Mutations in a minibinder against a MerR-family regulatory protein

The target is a bacterial regulatory protein of the MerR family, from Pseudomonadota.

Target sequence: MNNLTVLTGIIVEENDCFTLAELSRACDMPAEWILALVEEGVIEPVGSEDGHWQFSGRCLRRVRIIQRLESDLGLNLAGAALALELLEEVESLRNRIAVLER

Starting binder sequence: GETEEEKEEKKKEKKKNKKKAEKIFEFMEEELEEELKNASPKEKKLIKEELEILKAAKKIMLKIIDADDPDEIDDLRKDFRKIVKKIEKKFEKN

Folding the sequences together gives this model.
């Protein structure tokens, strides 16, 4: 179990793609909140289909982590984005350790 | 305009949220310290590096929870990035 899963309880499904509307529904948040995450640099569309942005499952994972950081720790968006960066740095090193233990 | 009641509620919430964050990071620290006991030399180096980064991340997280101002968050981001680079350079030589 990695540090982000321990902190948030979120299981990642990274192969799916989502439109903005689908991501908004998946997270139960207004589309403008999702757009704020794009502006903050938390997520980035992977392309467009038929004039609509596409977002990967990695984006959904990051959005859900941001939601948990805001709700559980009372962070605003800028704070949650930095908190996510902290946790991803920790997770990166954890993954390197796990490779050696195998 | 915040009322005095709103200010006091924010203060209590920040204290509560800091305690939550502390417990989570302490759990992660304890797990890594346990792994260190049985680690190979290669694993020990990486685990020690992660422990230092985790402790730095914990300190920064507590300050994020206290911060009221986006400019404070920008300063904290710069601080964290400097700390991580310093730690990585320390362990790179070994």
């Amino acid at each position: 179990m990695n540090n982000l899963t321990v902190l948030t309880g979120i299981i990642v499904e990274e192969n799916d793609c989502f439109t903005l509307a689908e991501l908004s529904r998946a997270c139960d948040m207004p589309a403008e909140w999702i757009l704020a995450l794009v502006e903050e640099g938390v997520i980035e569309p992977v392309g467009s289909e038929d004039g609509h942005w596409q977002f990967s499952g990695r984006c959904l994972r990051r959005v859900r982590i941001i939601q948990r950081l805001e709700s559980d720790l009372g962070l605003n968006l800028a704070g949650a984005a930095l908190a996510l960066e902290l946790l991803e740095e920790v997770e990166s090193l954890r993954n390197r350790i796990a490779v050696l233990e195998r | 305009g915040e009322t005095e009641e709103e200010k006091e509620e924010k203060k209590k919430e920040k204290k509560k949220n800091k305690k939550k964050a502390e417990k989570i990071f302490e759990f992660m620290e304890e797990e890594l310290e346990e792994e260190l006991k049985n680690a190979s030399p290669k694993e020990k180096k990486l685990i020690k590096e992660e422990l230092e980064i985790l402790k730095a991340a914990k300190k920064i997280m507590l300050k994020i929870i206290d911060a009221d101002d986006p400019d404070e968050i920008d300063d904290l981001r710069k601080d964290f990035r400097k700390i991580v680079k310093k730690i990585e350079k320390k362990f790179e030589k070994n």

All structures and binding effects described here are predicted by computation, and none is measured in the laboratory.

The first round introduces E50A, and as a result predicted affinity toward the target is gained. E50, in the binder's second helix, lies against target V90, L93, R94 and I97, whereas alanine touches only L93. Binder E31 also gains a salt bridge with target R94. The gain probably comes from removing a carboxylate from a largely hydrophobic patch, which may also free R94 for its new partner. The variant becomes the incumbent, the best design so far.

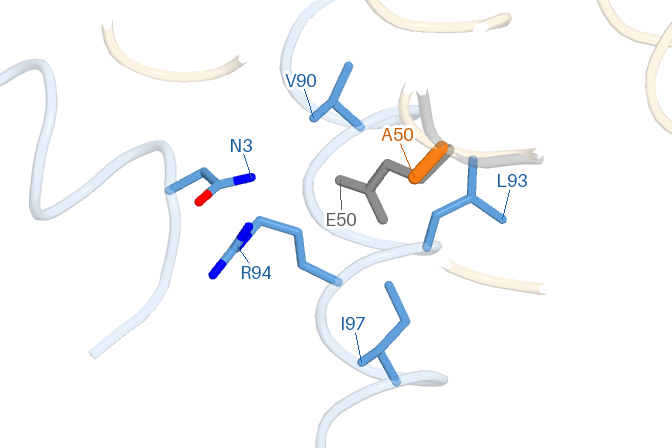
E50A near target V90, L93, R94 and I97, with the old side chain in gray, the new one in orange and target residues in blue. Throughout, dashed lines are the polar contacts of just the one model drawn; some don't hold up in repeat predictions, and the text doesn't count them.

If the binder undergoes E35S, I73A and L76V, its complex with the target is predicted to form far less readily. In the incumbent, binder E35 pairs with target R94, binder I73 rests on target A78, G79 and L82, and binder L76 grazes L82. The variant cannot be placed reliably on the target. Losing a salt bridge while shrinking two hydrophobic side chains is a plausible cause, but the effects cannot be separated. The incumbent stays.

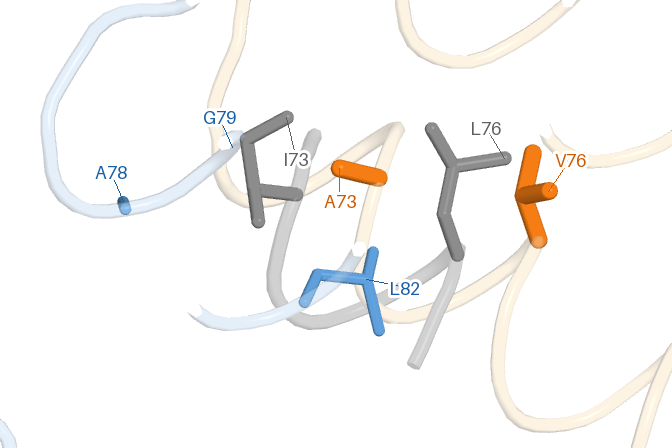
I73A and L76V, with target A78, G79 and L82.

Predicted binding strength for the N17R, A21L and A67L variant is far lower than for the incumbent. N17, in the binder's first helix, hydrogen-bonds to the backbone of target L73. Arginine touches target L73 and G74 without making that bond, and binder K20 loses its own bond to the backbone of target D72. The new leucines add little, with position 21 only brushing target L73 and position 67 target N76. The lost hydrogen bonds may explain the result, and the mutations are discarded.

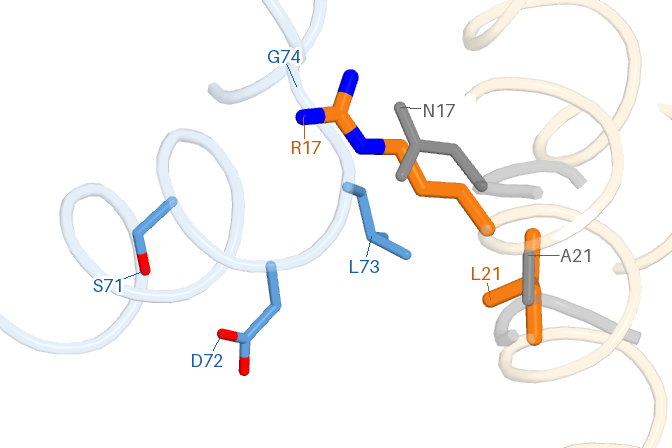
N17R and A21L beside target S71, D72, L73 and G74.

Under N17E, L46M and V84Y, the modelled interface becomes much weaker. The mutations span all three binder helices, replacing N17 at target L73, L46 at target R96, I97 and L100, and V84 at target E89. Glutamate lacks asparagine's hydrogen-bond donor, methionine is more flexible than leucine, and tyrosine needs more room than valine. No dependable binding geometry emerges to show which matters, and none is kept.

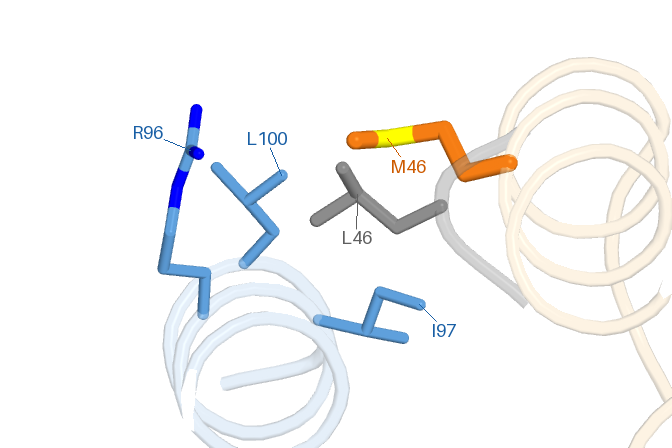
L46M, with target R96, I97 and L100.

For L54I, I64E and E88K, the predicted binding outlook is strongly negative. Binder I64 sits against target L75, G79, L82 and A83, and glutamate retains only L75. Binder I54 still meets target V90, while binder K88 pairs with target E85 and touches E89. The binder shifts: its K20 trades the backbone bond to target D72 for a salt bridge, and its E43 and L46 lose packing against target E101 and R96, respectively. A charge in the hydrophobic site around position 64 is the likeliest cause, although it is not tested alone. The incumbent is retained.

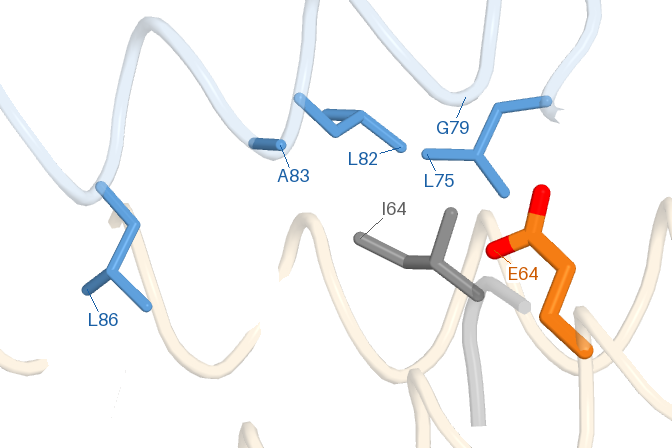
I64E among target L75, G79, L82, A83 and L86.

Should E35K, K48E and L54T be made, recognition of the target is predicted to improve. Binder E35 pairs with target R94 but also lies near the like charge of target E101. Lysine turns that repulsion into a salt bridge with E101. Binder position 48 has no stable target contact as either residue, T54 only skims the target V90 that leucine rested on, and binder E43 stops packing against E101. The charge reversal at 35 is a reasonable explanation, but the gain belongs to the set. All three mutations join E50A in the new incumbent.

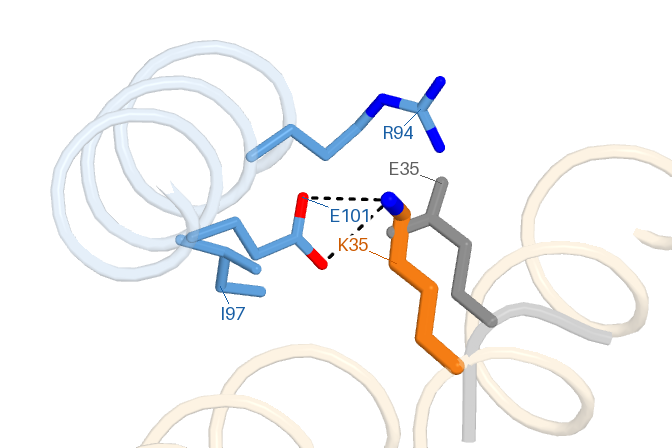
E35K, with target R94, I97 and E101.

As a result of M28I, P70D and R77A, predicted affinity is essentially neither gained nor lost. Binder I28 makes firmer contact with target V90 and R94 than methionine does, and binder D70 adds a hydrogen bond to target N76, where proline has no lasting contact. In the binder's third helix, A77 still touches target L82 but gives up arginine's salt bridges with target E40 and E85. Gains and losses may cancel, or each may be small. The incumbent is unchanged.

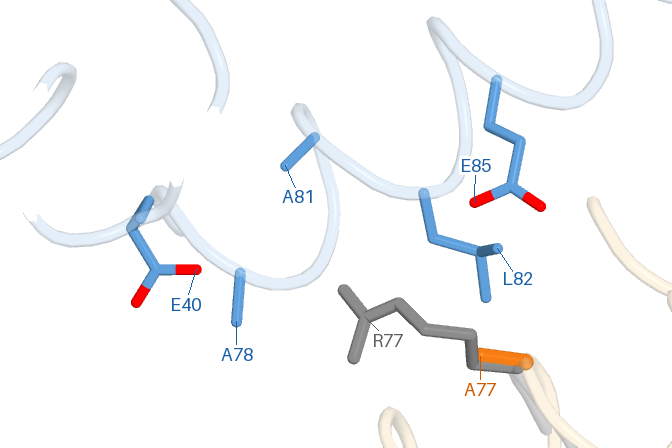
R77A near target E40, A78, A81, L82 and E85.

If the binder undergoes A57T, the complex is expected to form less readily. A57, in the binder's second helix, makes only light contact with target L86 and V90. Threonine presses against both, and binder M61 moves its contact from target L86 to L87. Added contact is therefore not necessarily a benefit. A branched, partly polar side chain may crowd this hydrophobic spot and disturb its neighbor, and it is also less suited to a helix. Alanine is kept.

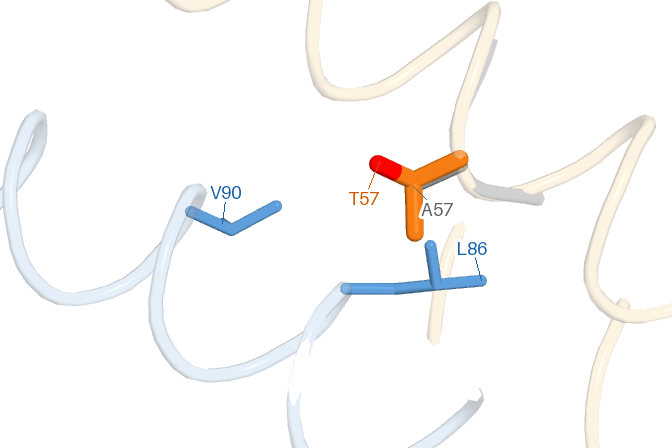
A57T facing target L86 and V90.

Predicted binding strength for the E43L, P70D and E88K variant is about level with the incumbent. Binder E43 and E88 lie near the like charges of target E101 and E89, respectively. L43 instead rests on target I97 and L100, K88 forms a salt bridge with E89, and binder D70 again hydrogen-bonds to target N76. Each change looks favorable, so the contacts do not explain the lack of gain. The set is not adopted.

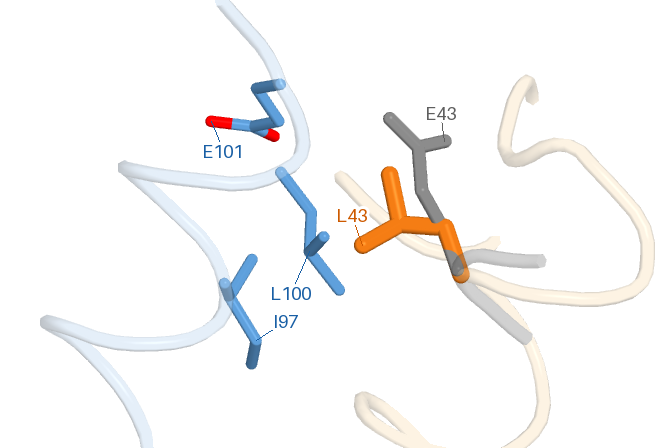
E43L, with target I97, L100 and E101.

Under A21Q, T54V and I65V, the interface is predicted to become much weaker. Binder I65 packs against target L75, whereas the shorter valine only grazes L73 and L75. Binder Q21 brushes target L73 and L87, and V54 remains as marginal at target V90 as threonine. Binder N17 and K20 both lose their bonds to the target backbone, and binder F80 leaves target E89, although binder A57 settles against target L86. The mutations at 21 and 65 may together unseat the binder around target L73 and L75. The incumbent stands.

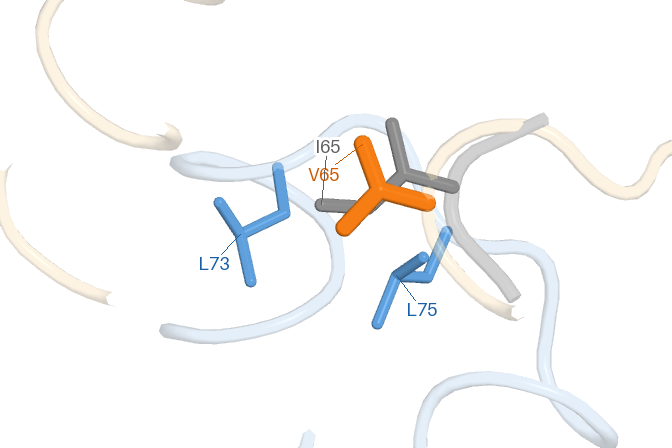
I65V beside target L73 and L75.

For N17L, L76H and F80P, the computed binding outlook is strongly negative. Leucine cannot reproduce the side-chain hydrogen bond from binder N17 to target L73, and histidine puts a polar ring at binder position 76, near target L82. Proline removes the aromatic contact of binder F80 with target L86 and E89 and may distort the third helix. The variant has no reliable placement on the target, so these explanations remain conjectural. It is set aside.

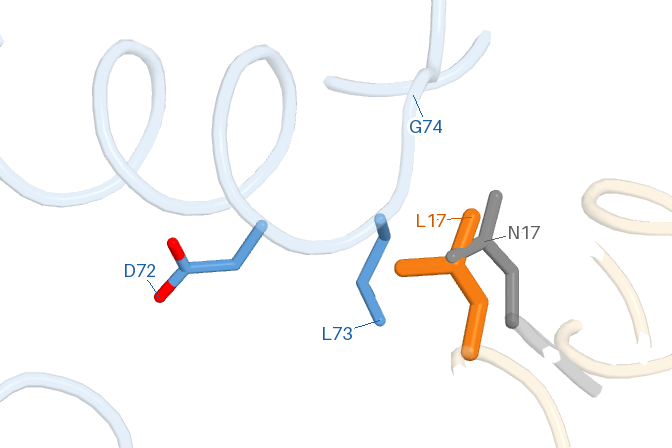
N17L next to target D72, L73 and G74.

Should I47F, I60W and I64M be made, predicted recognition of the target deteriorates sharply. These isoleucines line the binder's second helix, with I47 on target I97, I60 on target L86, and I64 on target L75, G79, L82 and A83. The replacements are hydrophobic but bulkier or longer, and the model finds no convincing complex. This suggests that shape matters here as well as hydrophobicity, without singling out a position. The isoleucines stay.

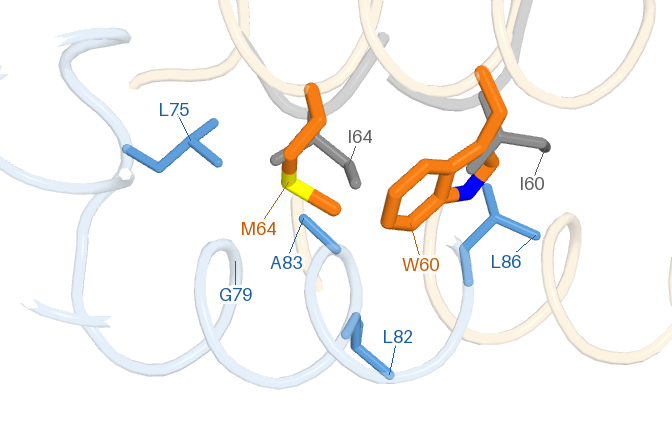
I60W and I64M, with target L75, G79, L82, A83 and L86.

As a result of I53V, affinity is predicted to be neither appreciably gained nor lost. Isoleucine and valine at binder position 53 both lie against target L93. The extra carbon of isoleucine appears dispensable, probably because valine preserves the branched hydrophobic contact. With no clear gain, the incumbent keeps I53.

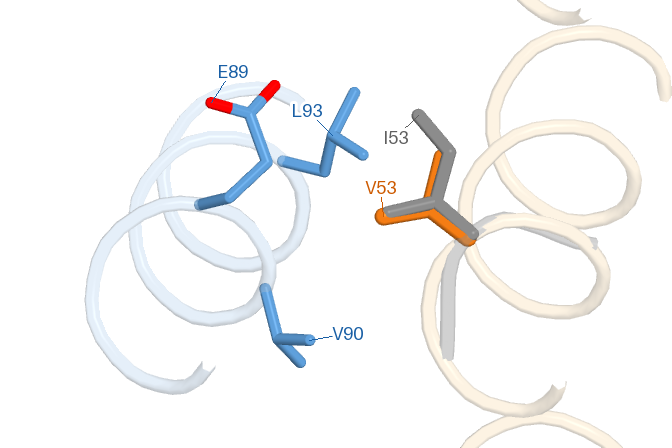
I53V near target E89, V90 and L93.

If the binder undergoes D71A, the complex is expected to form about as readily. Position 71, in the binder's third helix, has no persistent target contact as either aspartate or alanine. Its charge seems to matter little to the interface, and the mutation is not carried forward.

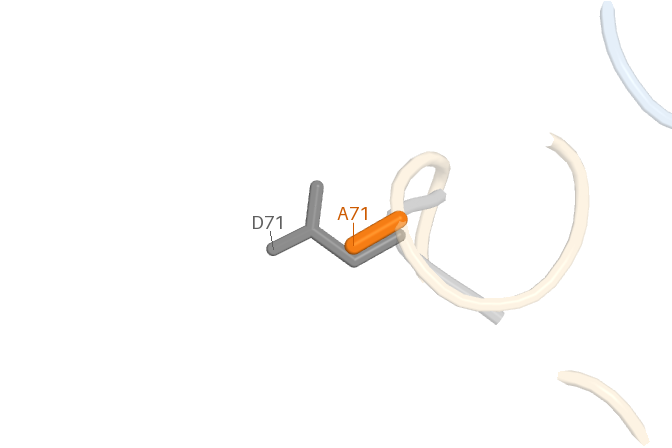
D71A, with no target residue near enough to be drawn.

Predicted binding strength for the E49L variant is roughly level with the incumbent. Binder E49 only skims target L93, and leucine packs against it more fully. The pairing is chemically suitable but may add little because binder A50 and I53 already contact L93. E49 remains.

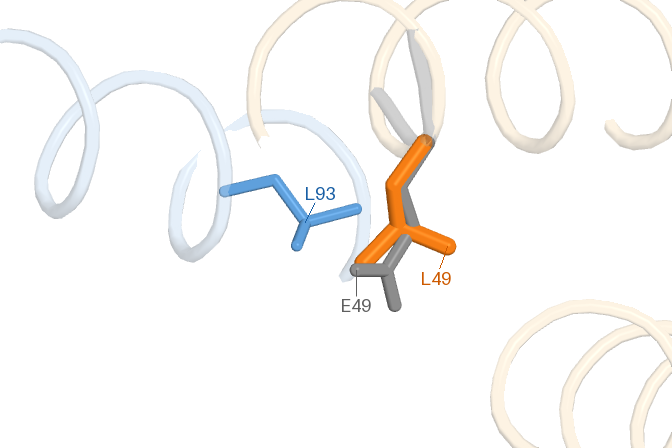
E49L beside target L93.

Under E43L alone, the modelled interface becomes neither noticeably stronger nor weaker. Leucine removes the like-charge pairing of binder E43 with target E101 and lies against target I97, L100 and E101. This agrees with the earlier combination containing E43L, and suggests that the repulsion costs little at this possibly exposed end of the interface. The incumbent retains E43.

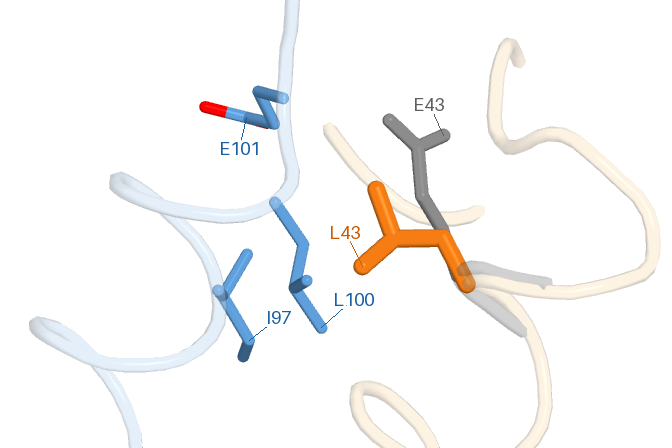
E43L against target I97, L100 and E101.

For K35Y, the predicted binding outlook is negative. Binder K35 forms a salt bridge with target E101, which tyrosine replaces with packing against target I97 and E101. Binder V84 also loses contact with target E89. Aromatic contact apparently does not make up for the charge pair, which supports a contribution from lysine to the earlier gain. K35 is kept.

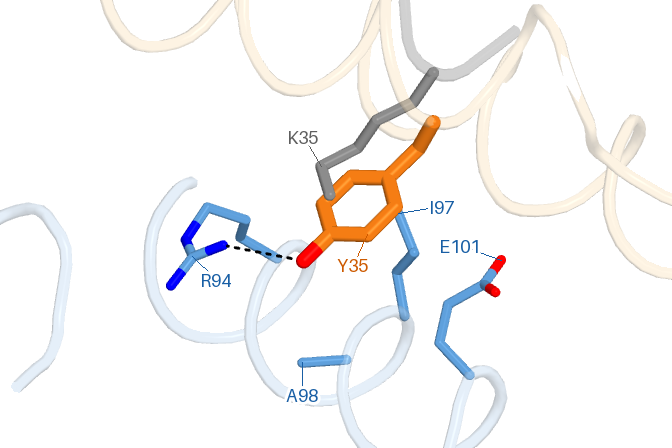
K35Y, with target R94, I97, A98 and E101.

The best design overall carries E35K, K48E, E50A and L54T. It is predicted to bind far better than the starting design, and its interface is modelled with confidence.

Final binder sequence: GETEEEKEEKKKEKKKNKKKAEKIFEFMEEELEEKLKNASPKEKKLIEEALEITKAAKKIMLKIIDADDPDEIDDLRKDFRKIVKKIEKKFEKN

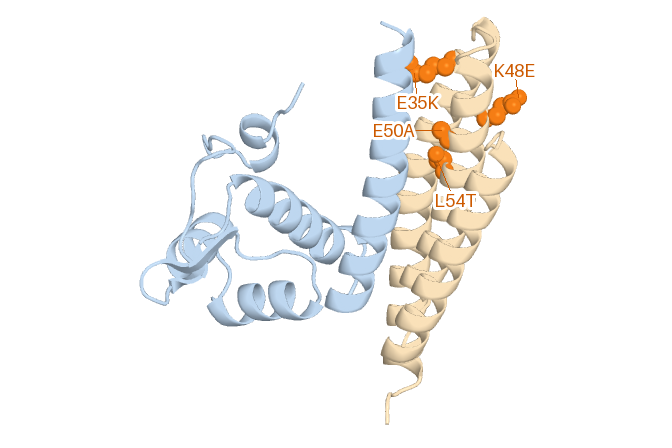
The final complex, with the target in pale blue, the binder in pale orange and the side chains that differ from the start as orange spheres.

The predictions favor a binder that covers the target's hydrophobic stretch from L75 to L100 with closely fitting nonpolar side chains. Binder I64, I65 and I73 cover the region from target L75 to A83, binder I60, M61 and F80 meet target L86, and binder L46, I47 and I53 cover the region from target L93 to L100. The evidence for keeping most of these comes from contacts and combined mutations. Single mutations give firmer guidance: alanine is favored over glutamate at binder position 50 and over threonine at 57, while valine serves about as well as isoleucine at 53.

Around this core, the predictions favor hydrogen-bond donors at binder N17 and K20 for the backbone of target L73 and D72. Every variant that replaces N17 fares far worse, though always with other mutations present. A positive side chain at binder position 35 suits target E101, and binder E31 pairs with target R94. Binder R77 and R81 both pair with target E85, although R77 can be lost in one combination without a net cost. Extra hydrophobic contact at binder positions 43 and 49 brings no predicted benefit. The changes to avoid are tyrosine at 35, crowding at 57 and, on the evidence of combined mutations, charge at 64, bulky replacements for the second helix's isoleucines, shortening of I65 or I73, and proline at 80.